Reshaping a minibinder against an Aureimonas antirestriction protein

The binder covered a patch of helices and loops on an antirestriction protein from Aureimonas, where aromatic and aliphatic side chains lay among charged ones. The 76-residue starting design met this surface with its beta strands and their connecting loops. All structures and effects on binding described here came from computation rather than experiment.

Target sequence: MTQAAALHHPRTALVVPDDRRLEFLPALFGPEGTWKGESAIYHVMRTLCADYRGAYWTFYELDGKPLYMGVQSDKVIPIGWPHNGYEGTASRDAACIIANLLVFSNLSFDDRTDRMAEVFHRLREFASEHREANTIFRAID

Starting binder sequence: MDKKSYLILENPKKKIRQMIIIKDNKIIAVKQSLSSESKEPIFSDDFVYEYIDEKGKFKKIDLEEAKKIIEKVKNQ

Computed backbone of the complex, before any changes:
């Protein structure tokens, strides 16, 4: 398992089952940060995707740890991030990953623990194996 | 720093999730999945509920406790 990342099958994130969904966001953002984190995801998605109208989010974990919230879909949509001027297209799944990374990075500045930085790095590592890794990393640059 | 509390509810089969944001004993927002419009709080026995207090501590609650939380806010 020490092969270069480009030679791996991408790891598959596991969907958090329905009976553990209410515990997911407190585990991801911390108990005190949950509302701020969830609200930030919705705000970033609205900015990133002009046609975003809300979604029923799927929660993903990897190796027993919270990874991201998203909408698993290969549908390609236009995206734009005004803060760095990026414009392009991405699958809805990749757009969600971009939104999580932007939020985790932003929240890490105010986080007095290692939580947001650790979550950011886990998702960034996962995203490096994603089919759309180049798009993801250009959008968050 | 002003603190908020939250009533979170969902039914995964219906693909509905709401976050009801409470500040100063008032509902200041109701956010719902799959909708850009403001919604009313949902009370139904096929939903699961979670309360997050102003200190960020969370617990699962039942429908009757969820109703009490919202009724207290409406009776201000």
């Amino acid at each position: 398992m020490t092969q270069a990342a480009a030679l791996h099958h991408p790891r598959t994130a596991l969907v958090v089952p329905d009976d553990r969904r209410l515990e997911f966001l407190p585990a991801l953002f911390g108990p005190e940060g949950t509302w701020k984190g969830e609200s930030a995801i919705y705000h970033v998605m609205r900015t990133l995707c002009a046609d975003y109208r809300g979604a029923y989010w799927t929660f993903y974990e990897l190796d027993g740890k919270p990874l991201y919230m998203g909408v698993q879909s290969d549908k390609v949509i236009p995206i734009g991030w005004p803060h760095n001027g990026y414009e392009g297209t991405a699958s809805r799944d990749a757009a969600c990953i971009i939104a999580n990374l932007l939020v985790f990075s932003n929240l890490s500045f105010d986080d007095r623990t290692d939580r947001m930085a650790e979550v950011f790095h886990r998702l960034r590592e996962f995203a490096s194996e994603h089919r759309e890794a180049n798009t993801i990393f250009r959008a968050i640059d | 720093m002003d603190k908020k509390s939250y009533l979170i509810l969902e039914n995964p089969k219906k693909k509905i999730r709401q976050m009801i944001i409470i500040k100063d004993n008032k509902i200041i927002a109701v956010k719902q999945s799959l909708s850009s419009e403001s919604k009313e709080p949902i009370f139904s026995d096929d939903f699961v509920y979670e309360y997050i207090d102003e200190k960020g501590k969370f617990k699962k609650i039942d429908l009757e406790e969820a109703k009490k939380i919202i009724e207290k806010v409406k009776n201000q």

Every mutation was made in the binder, and each variant was compared with the parent sequence, meaning the best design up to that point.

The first variant combined E10->D, K31->R and L34->E. On strand 1, E10 had formed a salt bridge with target R21 and touched L22; K31 on strand 3 had grazed target S39; and loop residue L34 had rested on target A55 and Y56. The set was predicted to be tolerated, without gain, and was not kept. The shorter D10 retained the salt bridge and hydrogen-bonded to target Y56 but left L22, while E34 left Y56. Gains and losses may have cancelled.

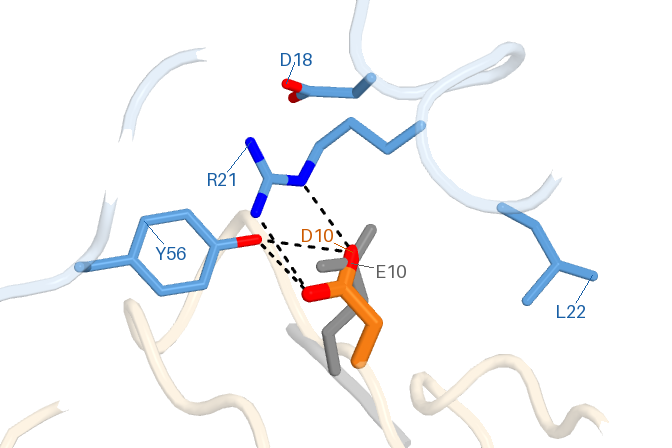
E10->D, with the old side chain in gray, the new one in orange, and target D18, R21, L22 and Y56 in blue. Throughout, dashed lines are the polar contacts of just the one model drawn; some don't hold up in repeat predictions, and the text doesn't count them.

Next, K31->R was joined by I8->L, on strand 1 just within reach of target L22, and E37->Y, in a loop with no lasting contact. This variant ranked far worse and had no reliable bound structure. The sparse original contacts did not explain why.

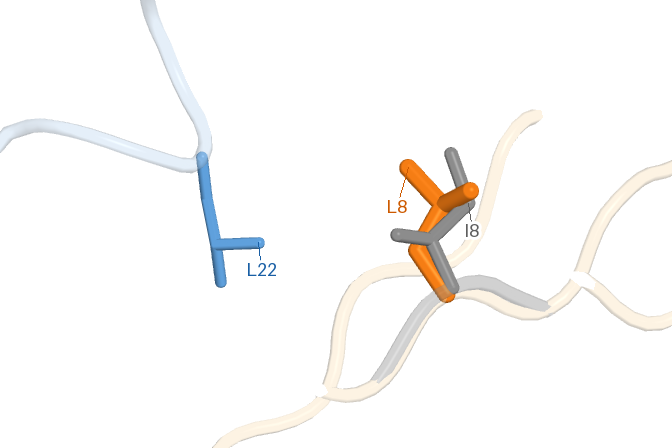
I8->L beside target L22, overlaid on the parent's pose.

I21->K, L34->E and G56->K followed. I21 on strand 2 had lacked a steady partner, L34 had lain against target A55 and Y56, and G56 on strand 5 had skimmed target P31 and E32. Computed binding went up, and this became the parent sequence. K21 now lay on target W35, K56 on P31 and E32, and E34 on Y56. The long lysines plausibly added contact area, although no mutation was tested alone.

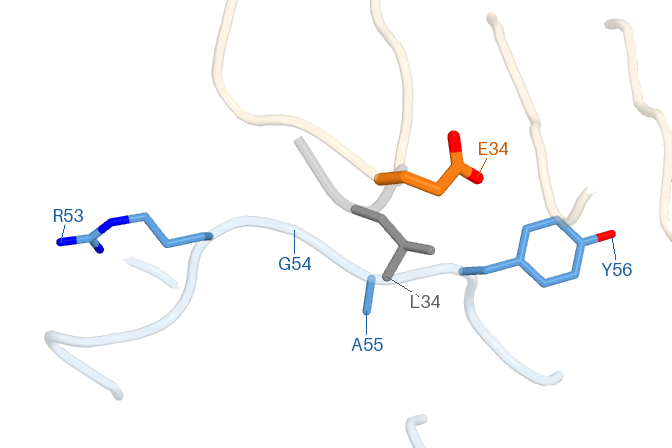
L34->E with target R53, G54, A55 and Y56.

Another variant carried R17->K, I20->R and I52->E. R17 on strand 2 had paired with target E38 and leaned on Y56 and F59. I20 had brushed target W35, and I52 on strand 4 had lightly met target P26, P31 and T34. The combination was predicted to be severely damaging, and no dependable complex emerged. Lysine keeps the charge but may not replace arginine's flat, hydrogen-bonding head; the added charges could also have contributed.

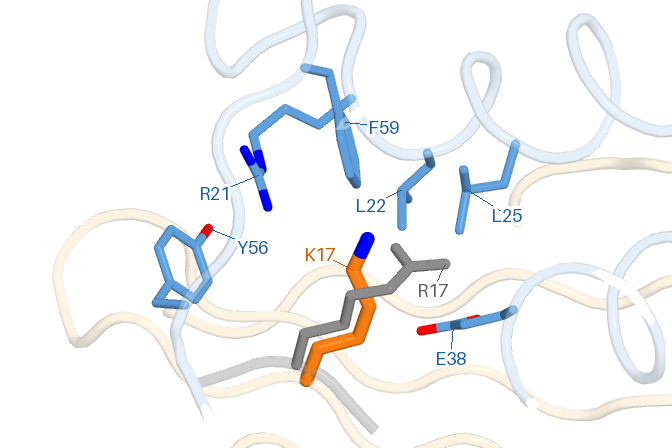
R17->K superimposed on the parent's pose, near target E38, Y56 and F59.

K15->N and E34->R altered residues that had touched target Y56, while the accompanying F58->E replaced a strand 5 ring lying on target P26 and P31. Predicted binding fell sharply, leaving the binder's placement uncertain. A carboxylate facing nonpolar proline rings was one likely cost.

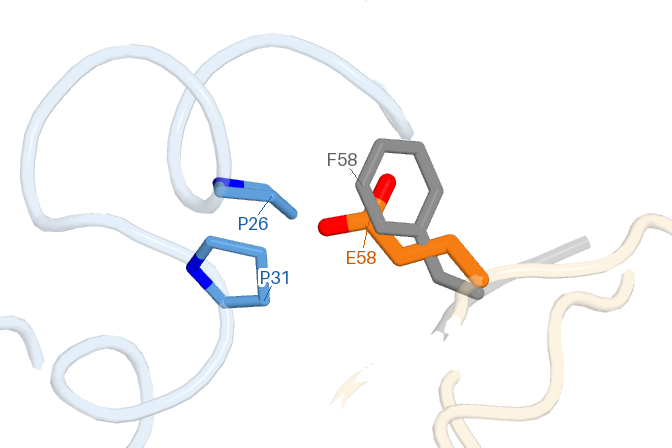
F58->E laid onto the parent's pose, with target P26 and P31.

I8->R, E10->Q and Y49->V all bordered target L22: I8 and E10 had pressed against it, and Y49 on strand 4 had only grazed it. The variant was predicted to bind much more weakly, with no trustworthy arrangement. Neutralizing the partner of target R21 while adding a positive charge nearby probably suited this patch poorly.

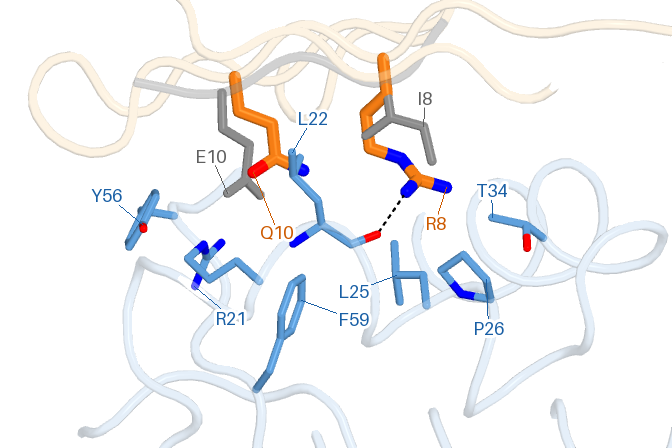
E10->Q and I8->R with target residues including R21, L22 and Y56.

I20->Q and E34->D changed a marginal neighbor of target W35 and a loop contact with target Y56. The ranking hardly moved, and the parent sequence stayed. D34 only skimmed target R53, G54 and A55, while binder M19 gained contact with target E38. Reaching Y56 from this loop position appeared dispensable.

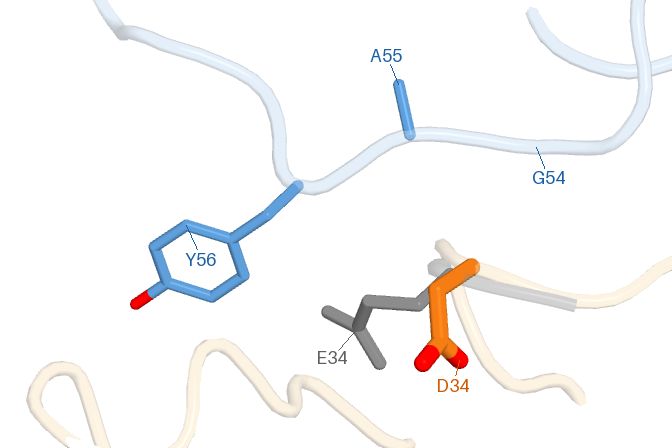
E34->D alongside target G54, A55 and Y56.

R17->E, M19->V and S35->A were tried together. R17 had bridged to target E38, M19 on strand 2 had covered target T34 and W35, and loop residue S35 had brushed target R53 and G54. Computed binding dropped steeply, and the complex could not be modelled with confidence. Repulsion between E17 and target E38 was a plausible contributor.

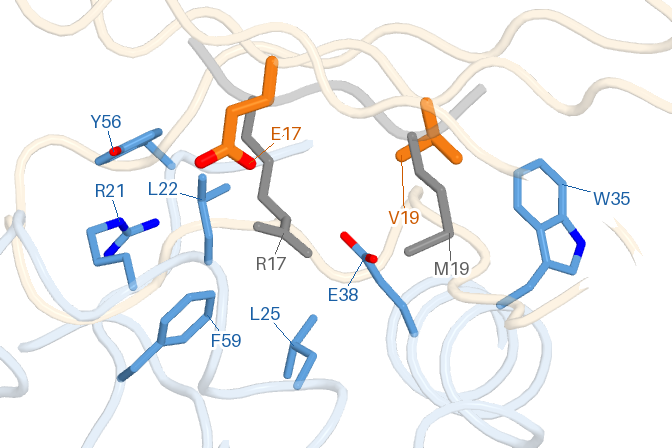
R17->E and M19->V overlaid on the parent's pose, near target W35, E38 and Y56.

R17->L with K21->L put leucines where the binder had met target E38, Y56 and F59, and target W35, respectively. The pair was predicted to be highly damaging and gave no credible binding mode. Nonpolar bulk apparently could not stand in for these long, charged side chains.

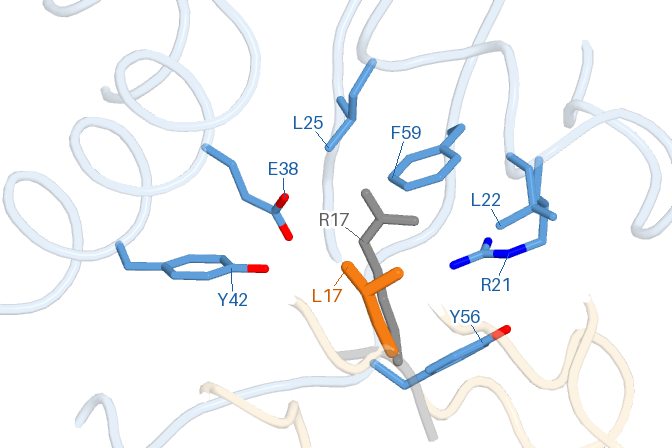
R17->L on the parent's pose, with target E38, Y42, Y56 and F59.

R17->Y and K31->V replaced the same arginine and a lysine then resting on target W35 and S39. This variant ranked much worse, again without a reliable structure. Tyrosine can stack on aromatic rings but cannot form a salt bridge, and valine may have fallen short of target W35.

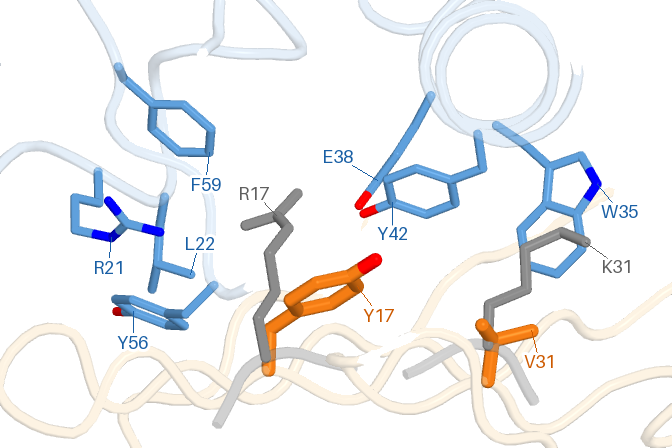
R17->Y and K31->V superimposed on the parent's pose, near target W35, E38 and Y56.

K15->Y, S33->V and E34->W came next. K15 and E34 had contacted target Y56, while loop residue S33 had sat against target Y42 and hydrogen-bonded to the A55 backbone. Far weaker binding was predicted, and the resulting contacts were uncertain. Branched valine may have crowded the close backbone approach, though either new aromatic ring could also have interfered.

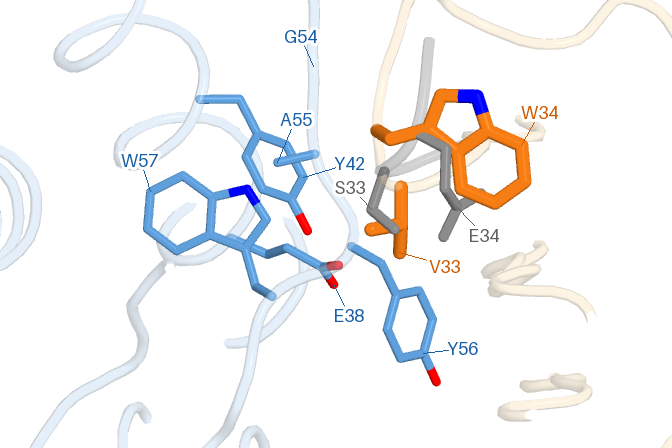
S33->V and E34->W with target residues including Y42, A55 and Y56.

S33->A changed that serine again, together with L9->I at a strand 1 position lacking steady target contact. The pair was predicted to be advantageous and was carried forward. A33 kept the contact with target Y42 and the backbone-to-backbone hydrogen bond with A55, suggesting that the hydroxyl was unnecessary. I9 still had no partner. Binder M19 shifted from target T34 toward E38 and Y42, and P12 met target R21, while I8 and R17 lost their packing against target L22 and F59, respectively.

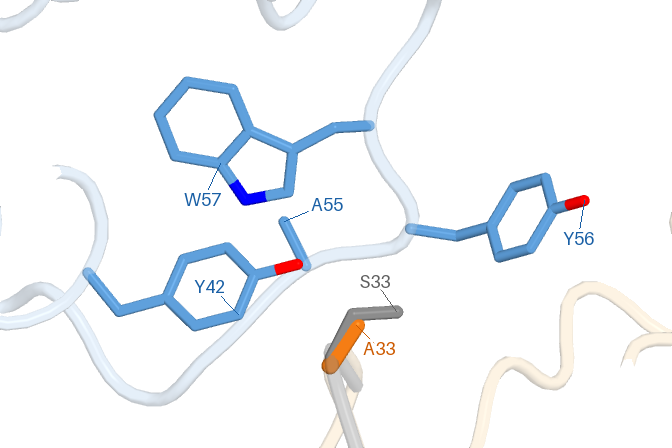
S33->A beside target Y42, A55, Y56 and W57.

M19->Y, F58->V and K74->Y were then introduced. M19 had spanned target W35, E38 and Y42, F58 had covered target P26 and P31, and K74 in the helix had made no steady contact. The variant was predicted to bind more tightly and became the parent sequence. Y19 and V58 kept the same partners, Y74 stayed off the interface, and binder I8 and I52 settled against target L22 and P31, respectively. A ring at position 19 may have fitted its aromatic neighbors better, but its contribution was not isolated.

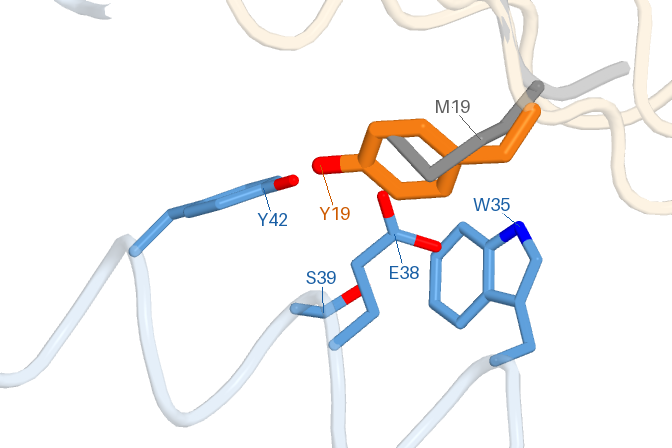
M19->Y among target W35, E38, S39 and Y42.

I16->E and K31->R replaced a strand 2 residue at the fringe of target Y56 and a lysine lying on target W35. Computed binding went down substantially. E16 remained peripheral, R31 kept W35 and added a hydrogen bond to target S39, and binder I52 lost its packing with target P31. These modest shifts did not account for the drop.

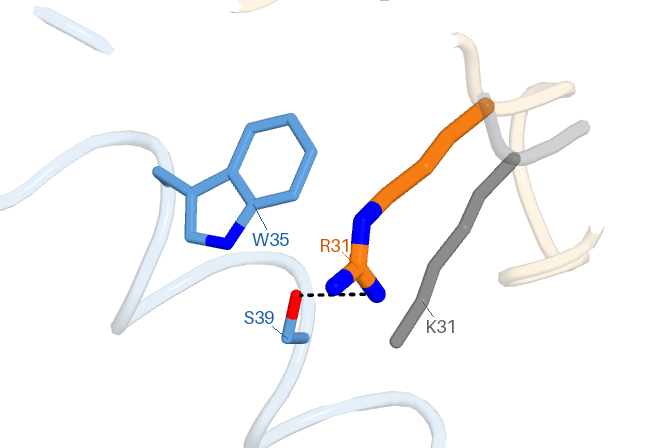
K31->R with target W35 and S39.

I16->E was also paired with E10->D, where the glutamate had reached target R21, L22 and Y56. The result ranked far worse. D10 held the salt bridge and hydrogen-bonded to target Y56 but lost L22, much as in the tolerated first variant. That cast suspicion on E16, which still scarcely met the target and may have supported the strand less well than isoleucine.

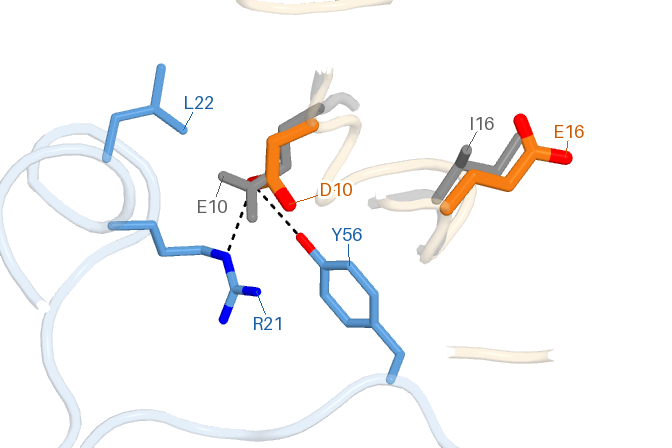
E10->D and I16->E with target R21, L22 and Y56.

K31->R, at the contact with target W35, was combined with S35->G, at a loop position by then without a steady partner. This was predicted to be strongly damaging. R31 again hydrogen-bonded to target S39, G35 grazed target R46, and binder R17 slipped off target Y56. Glycine may have loosened the loop, or arginine, tolerated in the first variant, may have suited this parent less well.

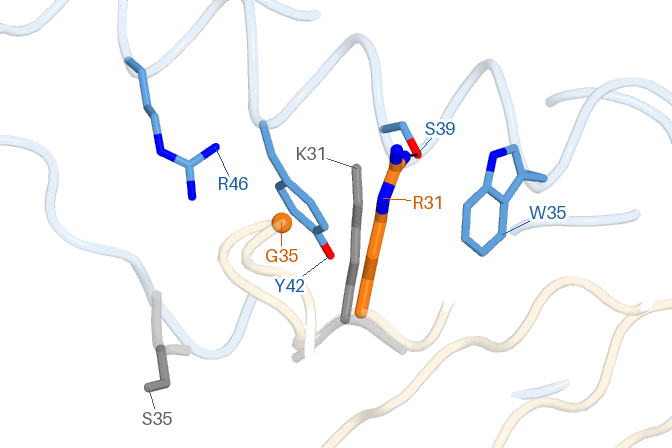
K31->R and S35->G with target W35, S39, Y42 and R46.

The best design overall carried L9->I, M19->Y, I21->K, S33->A, L34->E, G56->K, F58->V and K74->Y. It ranked far better than the start and had a confidently predicted interface.

Final binder sequence: MDKKSYLIIENPKKKIRQYIKIKDNKIIAVKQAESSESKEPIFSDDFVYEYIDEKKKVKKIDLEEAKKIIEKVYNQ

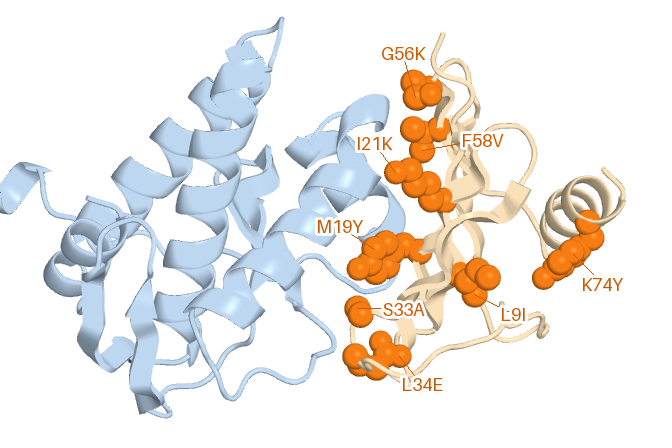
The final complex, with the target in pale blue, the binder in pale orange, and side chains that differ from the start as orange spheres.

The predictions favored a binder with R17 paired to target E38 and an acid at position 10 paired to target R21. Around these, they favored Y19 against target W35 and Y42, with Y6, K21 and K31 also covering W35, and a small residue at position 33 whose backbone could bond to target A55. Nonpolar I8 and V48 suited target L22, as I52 and V58 suited the area around target P31, with K56 reaching target E32. They argued against replacing R17, placing charges at binder positions 8, 16, 52 or 58, or crowding the loop at positions 33 and 34. Because mutations always came in groups, each of these preferences remained an inference.